Mutations in an antibody Fv modelled against a DUF1801 protein

The target is a DUF1801 domain-containing protein from Nonomuraea cypriaca, and the sequence used may cover just one domain.

Target: MNDEVTQYISDTAPWQQAVCEKLRAMIHETVPAVEERLQYGKPHFLKNGHHAAVIAVARGKVSFMVFNATDIPAVKGSIRAMGNGDRKCADIEEGQEVDYKALAEILEKTTIAL

Starting Fv: VH: QVQLVQSGAEVKKPGSSVKVSCKASGGNFRDYAYSWVRQAPGQGLEWMGWILPLLGLTNYAQKFQGRVIITADESSNTAYMELNSLKSEDTAVYYCAKDPGDSYSSSGYTQNYYLDIWGQGTMVTVSS VL: DIVLTQTPLSLPVSLGDQASISCRSSQSAVYSNGDILFHWYLQKPGQSPKLLIYKGSNRDSGVPDRFSGSGSGTDFTLKISRVEAEDLGVYFCSQVGQGARYTFGAGTKLELK

Backbone model:
């Protein structure tokens, strides 16, 4: 557990802390050897030196971004395409029910070959 | 070798907006943060903000918050800076510049927040 | 907010002189992981700024070894052992703070006396 990522989460709103802690736990469970670092002020998660996921907190939301996600379909209201579609992002708002199991399945698929 | 080529000089009236482009060639466009830095005639350098296209993430200097919009288009490898509500004090050369991106080694993560490649600059003149 | 104070603002020299430029910061440039987020740029007349020294003391590719950077915490120095005509221009120090936010010093103009 990286101390800078822990501090980042502690500096967010209470509902964002709860979401970030659950996302962080899910990432570690899904990718046991994952490494954490703070990069451009945001938590980055890496498997074998390759980008796996990013958590980014902004006003009113928490974004969970995944890489190597070309084959993960975008779903309106759930997970959107970024750039050329090789990255996907779930934007989470206050009060939204989050399907952490579905996000874990996506992360497993995008990280299996890393 | 990354090269940054900016759009041409612009003459604008007060109250208008300007949008300057910065096209990158070489490297992996989305992996670097692209900063915009301006220099008024005879003055120093003033950082305006950056974009990291990989994440769609921006960070703006407080002075420009609310007036500047920095964007990127991965399909054309181009970063943009738009400055709104122009005043004569905004007359300056506007530079785009990139960092080298992060690095990872067996000794851990290092932070590479410095501007290693700069564009040629774009003169923006605001006059009535 | 980081405040950088460069001294001197103007440095007249003869070719072959040693030159020394100081930059003092209101906040330590040492990041939590030990990285030094303090850098030097040179802007030659009519040109874009170019990276000269990164992370306190590392010369960018192609920078001659007559340039050296040193310093600790809040006090940084750039030295030129023997000034050449191509070294004339404005030198800017820069510090990067929390959130990867950039600050520049006011600049030091190195010019012929």
């Amino acid at each position: 557990m990286n101390d800078e990522v822990t501090q980042y989460i502690s500096d967010t709103a209470p509902w964002q802390q709860a979401v970030c802690e659950k996302l962080r736990a899910m990432i570690h469970e899904t990718v046991p050897a994952v490494e954490e670092r703070l990069q451009y002020g945001k938590p980055h998660f890496l498997k074998n030196g390759h980008h796996a996921a990013v958590i980014a907190v902004a006003r009113g939301k928490v974004s969970f971004m995944v890489f190597n996600a070309t084959d993960i379909p975008a779903v309106k209201g759930s997970i959107r395409a970024m750039g050329n579609g090789d990255r996907k992002c779930a934007d989470i708002e206050e009060g939204q029910e989050v399907d952490y199991k579905a996000l874990a399945e996506i992360l497993e698929k995008t990280t299996i070959a890393l | 070798q990354v090269q940054l080529v900016q759009s041409g000089a612009e003459v604008k009236k007060p109250g208008s907006s300007v949008k300057v482009s910065c096209k990158a060639s070489g490297g992996n466009f989305r992996d670097y943060a692209y900063s915009w830095v301006r220099q008024a005639p005879g003055q120093g350098l003033e950082w305006m903000g950056w974009i990291l296209p990989l994440l769609g993430l921006t960070n703006y200097a407080q002075k420009f918050q609310g007036r500047v919009i920095i964007t990127a288009d991965e399909s054309s490898n181009t970063a943009y800076m738009e400055l709104n509500s122009l005043k004569s004090e905004d007359t300056a050369v506007y530079y785009c510049a990139k960092d080298p991106g992060d690095s990872y080694s067996s000794s851990g993560y290092t932070q590479n927040y410095y501007l290693d490649i700069w564009g040629q600059g774009t003169m923006v003149t605001v006059s009535s | 907010d980081i405040v950088l104070t460069q001294t001197p603002l103007s440095l007249p020299v003869s070719l072959g002189d040693q030159a020394s430029i100081s930059c003092r910061s209101s906040q330590s440039a040492v990041y939590s992981n030990g990285d030094i987020l303090f850098h030097w740029y040179l802007q030659k007349p009519g040109q874009s700024p170019k990276l000269l020294i990164y992370k306190g003391s590392n010369r960018d590719s192609g920078v001659p070894d007559r340039f050296s950077g040193s310093g600790s915490g809040t006090d940084f120095t750039l030295k030129i052992s023997r000034v050449e005509a191509e070294d004339l221009g404005v030198y800017f120090c820069s510090q990067v703070g929390q959130g990867a936010r950039y600050t520049f010093g006011a600049g030091t103009k190195l010019e012929l006396k």

The site combines strand residues, including Arg37 to Gln39, His44, Val54 and Met65, with loop residues such as Tyr40, Phe67, Asp86 and Arg87, and the helical Glu4. Antibody residues are labelled VH or VL and numbered sequentially along each chain. All structures and binding changes here come from computer prediction, not from laboratory measurement. Each design is made from, and compared with, the best so far, called the working design.

(1) VL Y31R, in CDR-L1, leaves the modelled interface about the same. The tyrosine only grazes target Glu4, whereas the arginine forms a salt bridge with it. Elsewhere, VH Asp102 loses its salt bridge to target Arg37, which may offset the gain. The starting Fv remains the working design.

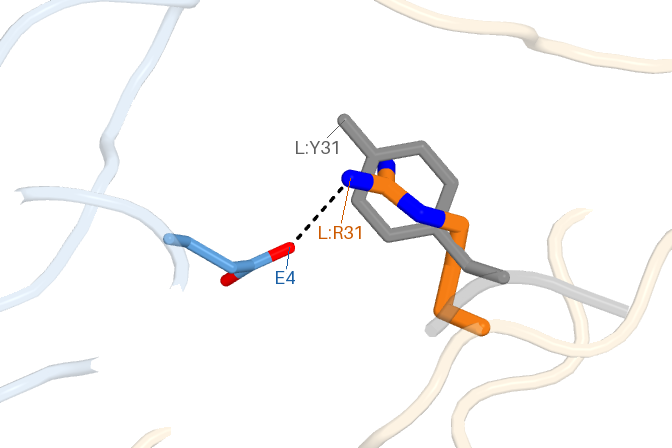
VL Y31R beside target Glu4, with the old side chain in gray, the new one in orange and the target's residues in blue. These views use one predicted model apiece and draw its polar contacts as dashes; the text follows the consensus of the predictions, so the two can differ.

(2) For VH R30K, in CDR-H1, the predicted effect is positive. The arginine forms a salt bridge with target Asp86 but lies near the like charge of Arg87, while the lysine makes only slight contact with either. VH Tyr104 also loses a hydrogen bond to target Glu35. Reduced repulsion is a possible explanation, though a tentative one. The mutation is carried forward.

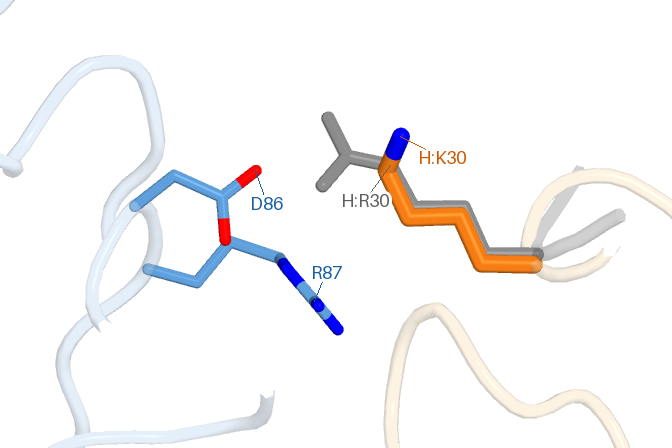
VH R30K with target Asp86 and Arg87.

(3) With VH L52K in CDR-H2 and VH Y109R in CDR-H3, the modelled interface deteriorates sharply. Lys52 still lies against target Tyr40, but brings a charge where leucine offered a nonpolar surface. Position 109 leaves target Arg37, contacting Leu38 and forming a salt bridge with Glu4 instead. VH Lys30 pairs with target Asp86, but VH Glu74 approaches that same negative charge and VH Leu55 loses target Phe67. Either mutation could be responsible, and both are dropped.

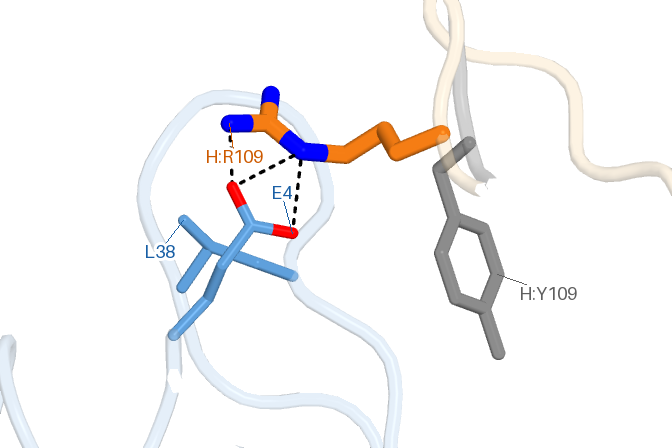
VH Y109R with target Glu4 and Leu38, the old binder overlaid on the new pose.

(4) The CDR-H3 pair VH Y109P and Y113N makes the Fv much less likely to bind, by the model. Proline keeps the contact with target Arg37. Tyr113 rests against target Tyr40 and hydrogen-bonds to its backbone, whereas the shorter asparagine hardly reaches it. That loss is a plausible cause, although proline may also constrain the loop. Neither is kept.

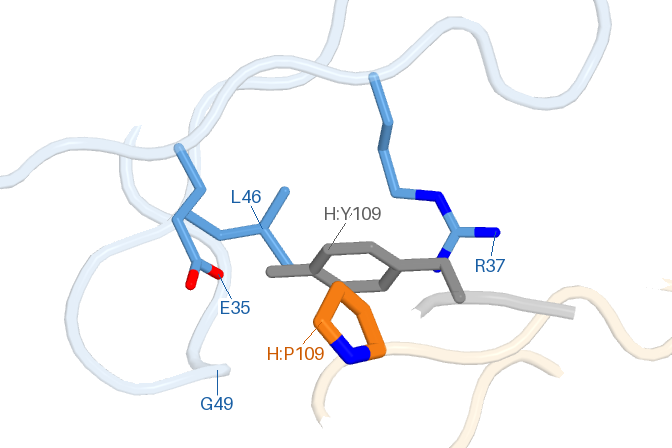
VH Y109P with target Glu35, Arg37, Leu46 and Gly49.

(5) The modelled interface improves with VH G56D in CDR-H2 and VH S106G in CDR-H3. Position 56 only brushes target Met82 before and after, and position 106 has no persistent contact in either form, so the contacts do not explain the gain. Exchanges to and from glycine can alter loop shape, but neither mutation can be credited alone. Both enter the working design.

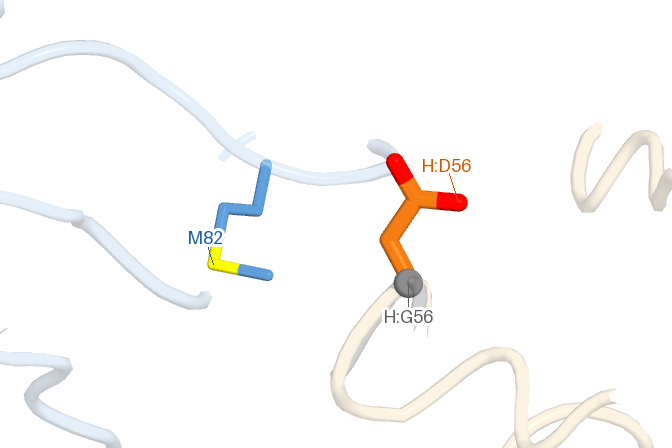
VH G56D beside target Met82.

(6) VH Y113W has a strongly negative predicted effect. Tryptophan still meets target Tyr40, but loses the tyrosine's hydrogen bond to that residue's backbone and its contact with Gln39. VH Asp102 and Tyr109 pick up contacts with target Tyr40 and Gln39, respectively, while VL Tyr31 loses a hydrogen bond to target Glu4. An aromatic ring alone seems insufficient, and the tyrosine's shape and hydroxyl probably both matter. Tyr113 stays.

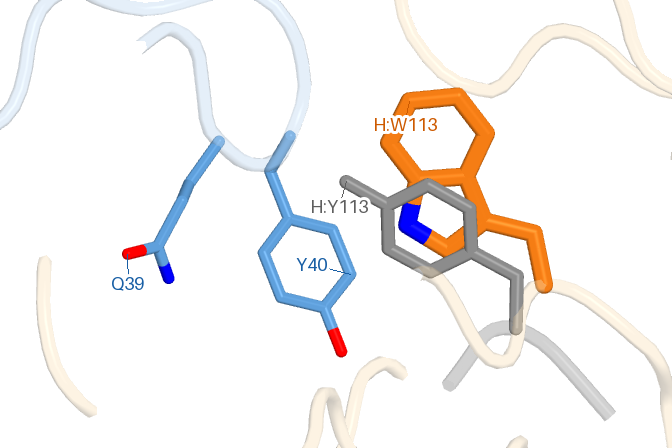
VH Y113W with target Gln39 and Tyr40.

(7) Combining VH D31E in CDR-H1 with VH G101S in CDR-H3 makes binding more likely, by the model. Position 31 has no lasting target contact as either acid. Ser101 hydrogen-bonds to target Tyr40, which glycine scarcely reaches, and VH Tyr104 gains contact with Tyr40 and a hydrogen bond to target His44. Against this, VH Pro53 loses its backbone hydrogen bond to target Arg87, VH Lys30 nears that arginine, and VH Asp102 loses contact with target Gln39. The new bonds may explain the gain, but the two mutations are not separated. Both are carried forward.

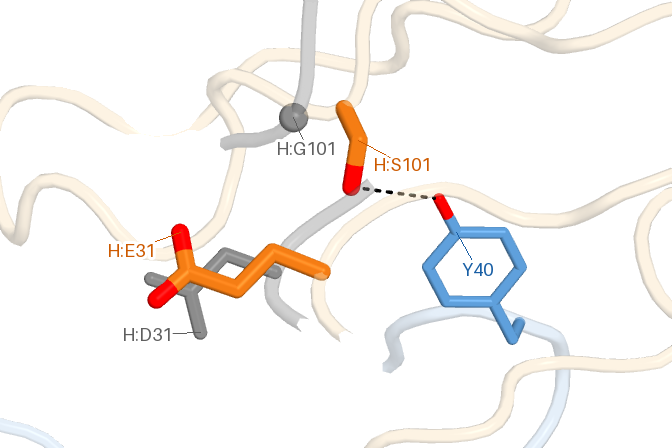
VH G101S and D31E, shown with target Tyr40.

(8) The predicted effect of VH Y104V with G106S, both in CDR-H3, is negative. Tyr104 nestles against target Tyr40, His44 and His51 and hydrogen-bonds to His44, while valine merely skims Arg37. Restoring Ser106 removes a faint contact with target Gly49. VH Pro53 regains its bond to target Arg87. The missing ring is the likelier cause, though the serine may contribute, and the pair is discarded.

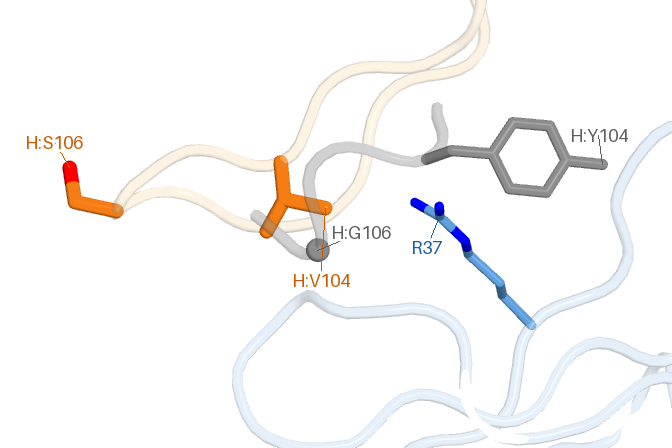
VH Y104V and G106S with target Arg37, the old binder overlaid on the new pose.

(9) VH L54E, in CDR-H2, causes the modelled interface to deteriorate greatly. Leucine lies against target Phe67 and Arg87. Glutamate keeps the Phe67 contact and the backbone hydrogen bond to Arg87, but no longer packs with the arginine and forms no salt bridge to it. The VH Pro53 bond to Arg87 returns. The likely cost is an unpaired charge against an aromatic surface, and Leu54 is retained.

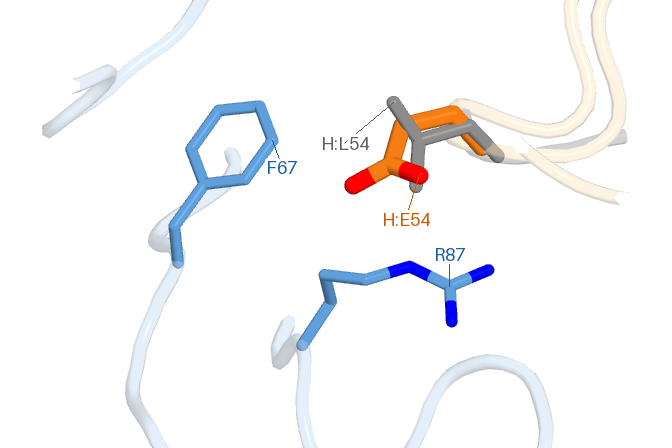
VH L54E with target Phe67 and Arg87.

(10) With VH Y113V, the Fv is less likely to bind, by the model. Valine holds no regular contact with the target, so both the packing and the backbone hydrogen bond at target Tyr40 disappear. VH Tyr109 also loses its hydrogen bond to the backbone of target Leu38, suggesting that Tyr113 helps position the rest of CDR-H3. The working design is unchanged.

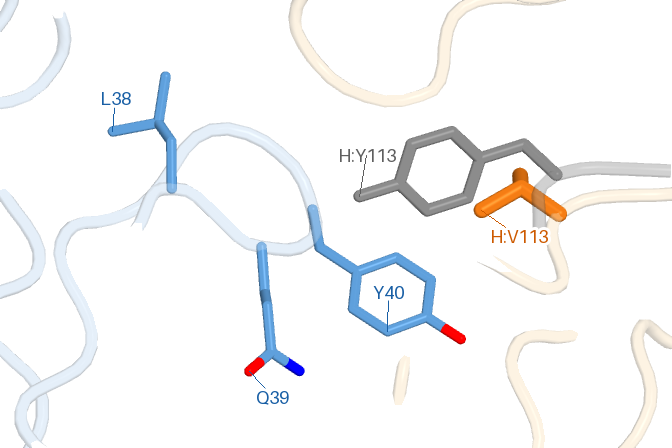
VH Y113V with target Leu38, Gln39 and Tyr40.

(11) VH S105H and Y113G, both in CDR-H3, together have a large negative predicted effect. Position 105 stays clear of the target as either residue, while Gly113 gives up the interactions with target Tyr40. VH Tyr109 and Gln111 lose their hydrogen bonds to the target Leu38 backbone, and VL Tyr31 loses its bond to target Glu4. This fits a supporting role for Tyr113, although an effect of the histidine cannot be excluded. Neither is adopted.

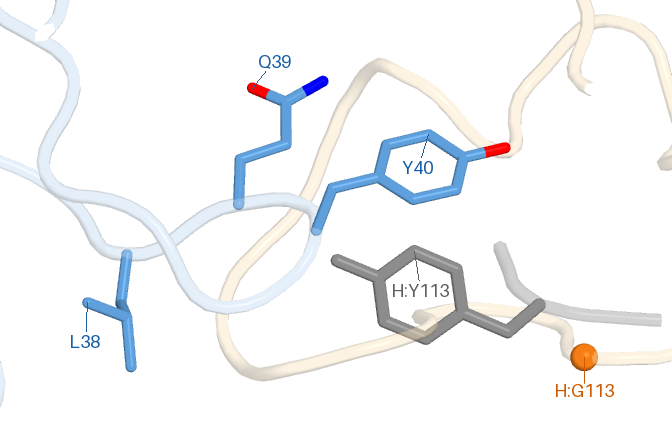
VH Y113G with target Leu38, Gln39 and Tyr40.

(12) For VH S103N, in CDR-H3, the predicted effect is roughly neutral. Serine lightly touches target Gln39 and His51. Asparagine makes a backbone hydrogen bond with Gln39, and both contacts and hydrogen-bonds to target Tyr40. These additions bring no evident benefit, perhaps because the amide gives up comparable bonds to water. Ser103 remains.

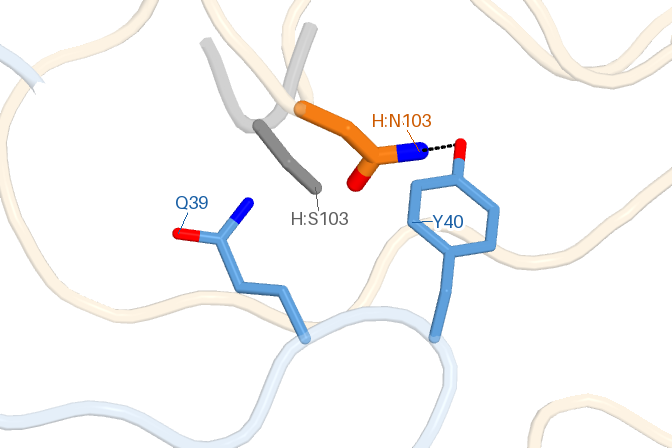
VH S103N with target Gln39 and Tyr40.

(13) The modelled interface deteriorates with VH Y104N. Asparagine only grazes target Gly49, losing the tyrosine's contacts with Tyr40, His44 and His51 and its hydrogen bond to His44. VH Pro53 again recovers its bond to target Arg87. This single mutation shows that position 104 matters by itself, probably because a short side chain cannot span these rings. It is not kept.

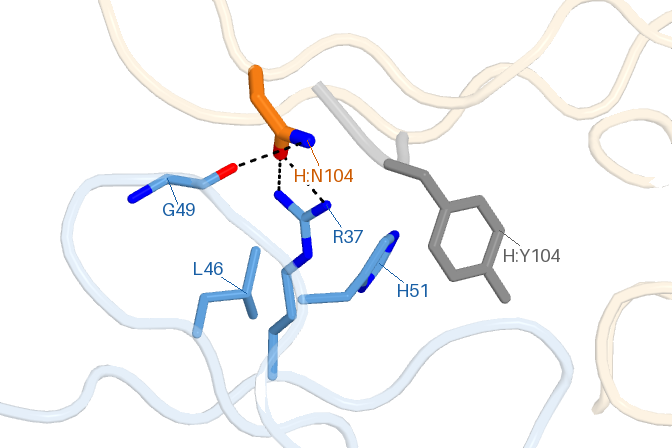
VH Y104N with target Arg37, Leu46, Gly49 and His51, the old binder overlaid on the new pose.

(14) By the model, VH L55F in CDR-H2 with VH Q111M in CDR-H3 leaves the Fv far less likely to bind. Phenylalanine keeps the leucine's contacts with target Val54, Met65 and Phe67 and extends to Met82 and Arg87. Methionine cannot replace the glutamine's hydrogen bond to the target Leu38 backbone and makes only marginal contact there. The lost bond, crowding by the larger ring, or both could be at fault. Both mutations are set aside.

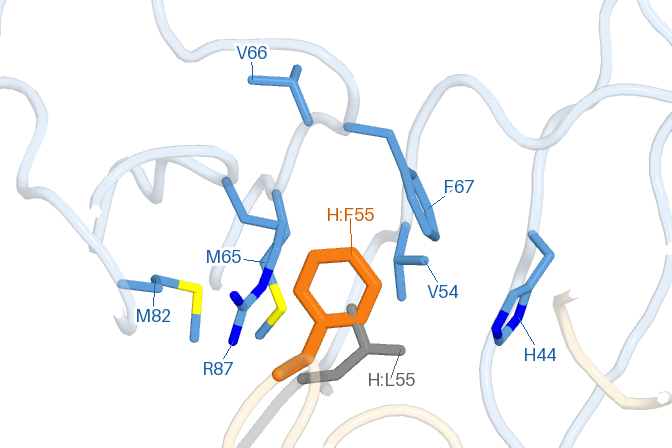
VH L55F with target His44, Val54, Met65, Val66, Phe67, Met82 and Arg87.

(15) VH Y104T with S107Y, both in CDR-H3, has a negative predicted effect. Threonine only brushes target Gly49, His50 and His51, losing the tyrosine's packing and its bond to His44. Tyr107 finds no stable contact, where serine lightly meets target Arg37. The VH Pro53 bond to target Arg87 reappears. The result agrees with the other replacements of Tyr104, though Tyr107 may share the cost, and the pair is not retained.

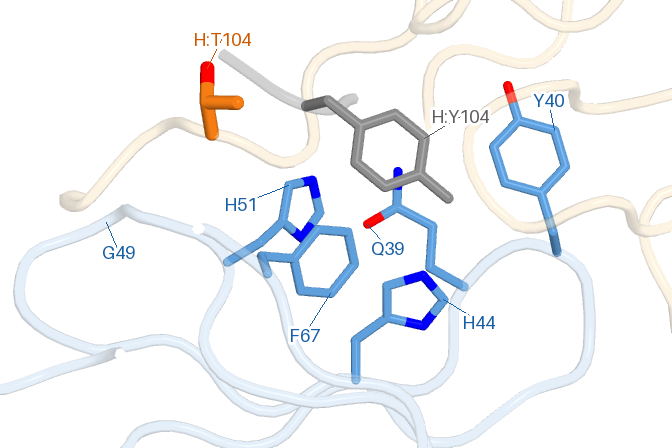
VH Y104T with target Gln39, Tyr40, His44, Gly49, His51 and Phe67.

The best Fv overall is design 7, which carries VH R30K, D31E, G56D, G101S and S106G. Its interface is modelled with confidence, and it is predicted to be far more likely to bind than the starting Fv.

Final Fv: VH: QVQLVQSGAEVKKPGSSVKVSCKASGGNFKEYAYSWVRQAPGQGLEWMGWILPLLDLTNYAQKFQGRVIITADESSNTAYMELNSLKSEDTAVYYCAKDPSDSYSGSGYTQNYYLDIWGQGTMVTVSS VL: DIVLTQTPLSLPVSLGDQASISCRSSQSAVYSNGDILFHWYLQKPGQSPKLLIYKGSNRDSGVPDRFSGSGSGTDFTLKISRVEAEDLGVYFCSQVGQGARYTFGAGTKLELK

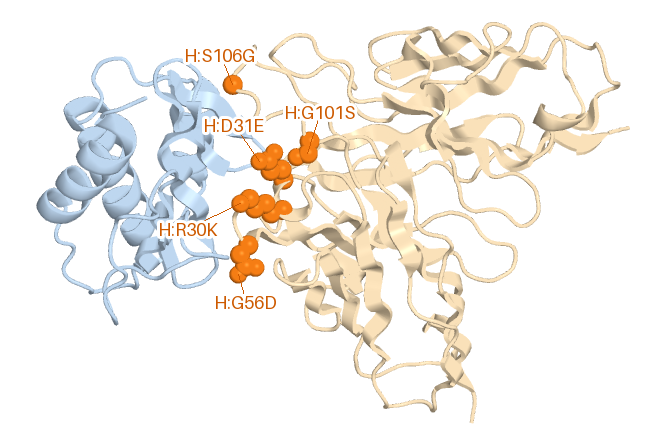
The final complex, with the target in pale blue, the binder in pale orange and side chains that differ from the start as orange spheres.

The predictions favor a binder that surrounds target Tyr40 with nonpolar surfaces (VH Ala33, Trp50 and Leu52, and VL Ala100) and hydrogen-bond partners (VH Asp99 and Ser101). Tyrosine is preferred at VH 113, where it reaches the Tyr40 backbone, and at VH 104, where it spans target Tyr40, His44 and His51. Every design replacing either fares worse, even with tryptophan at 113.

The models also favor leucines at VH 54 and 55 over the target patch of Val54, Met65 and Phe67, and VH Tyr109 and Gln111 bonding to the target Leu38 backbone, although positions 55, 109 and 111 are tested only in paired mutations. At the edge, lysine is preferred to arginine at VH 30. In the final model it pairs with target Asp86 despite lying near Arg87, while VH Glu74 pairs with Arg87 and VL Tyr31 and Ser32 hydrogen-bond to target Glu4. The predictions argue against shortening the two key tyrosines, placing an acid against target Phe67, or assuming that an added salt bridge or hydrogen bond is itself an improvement.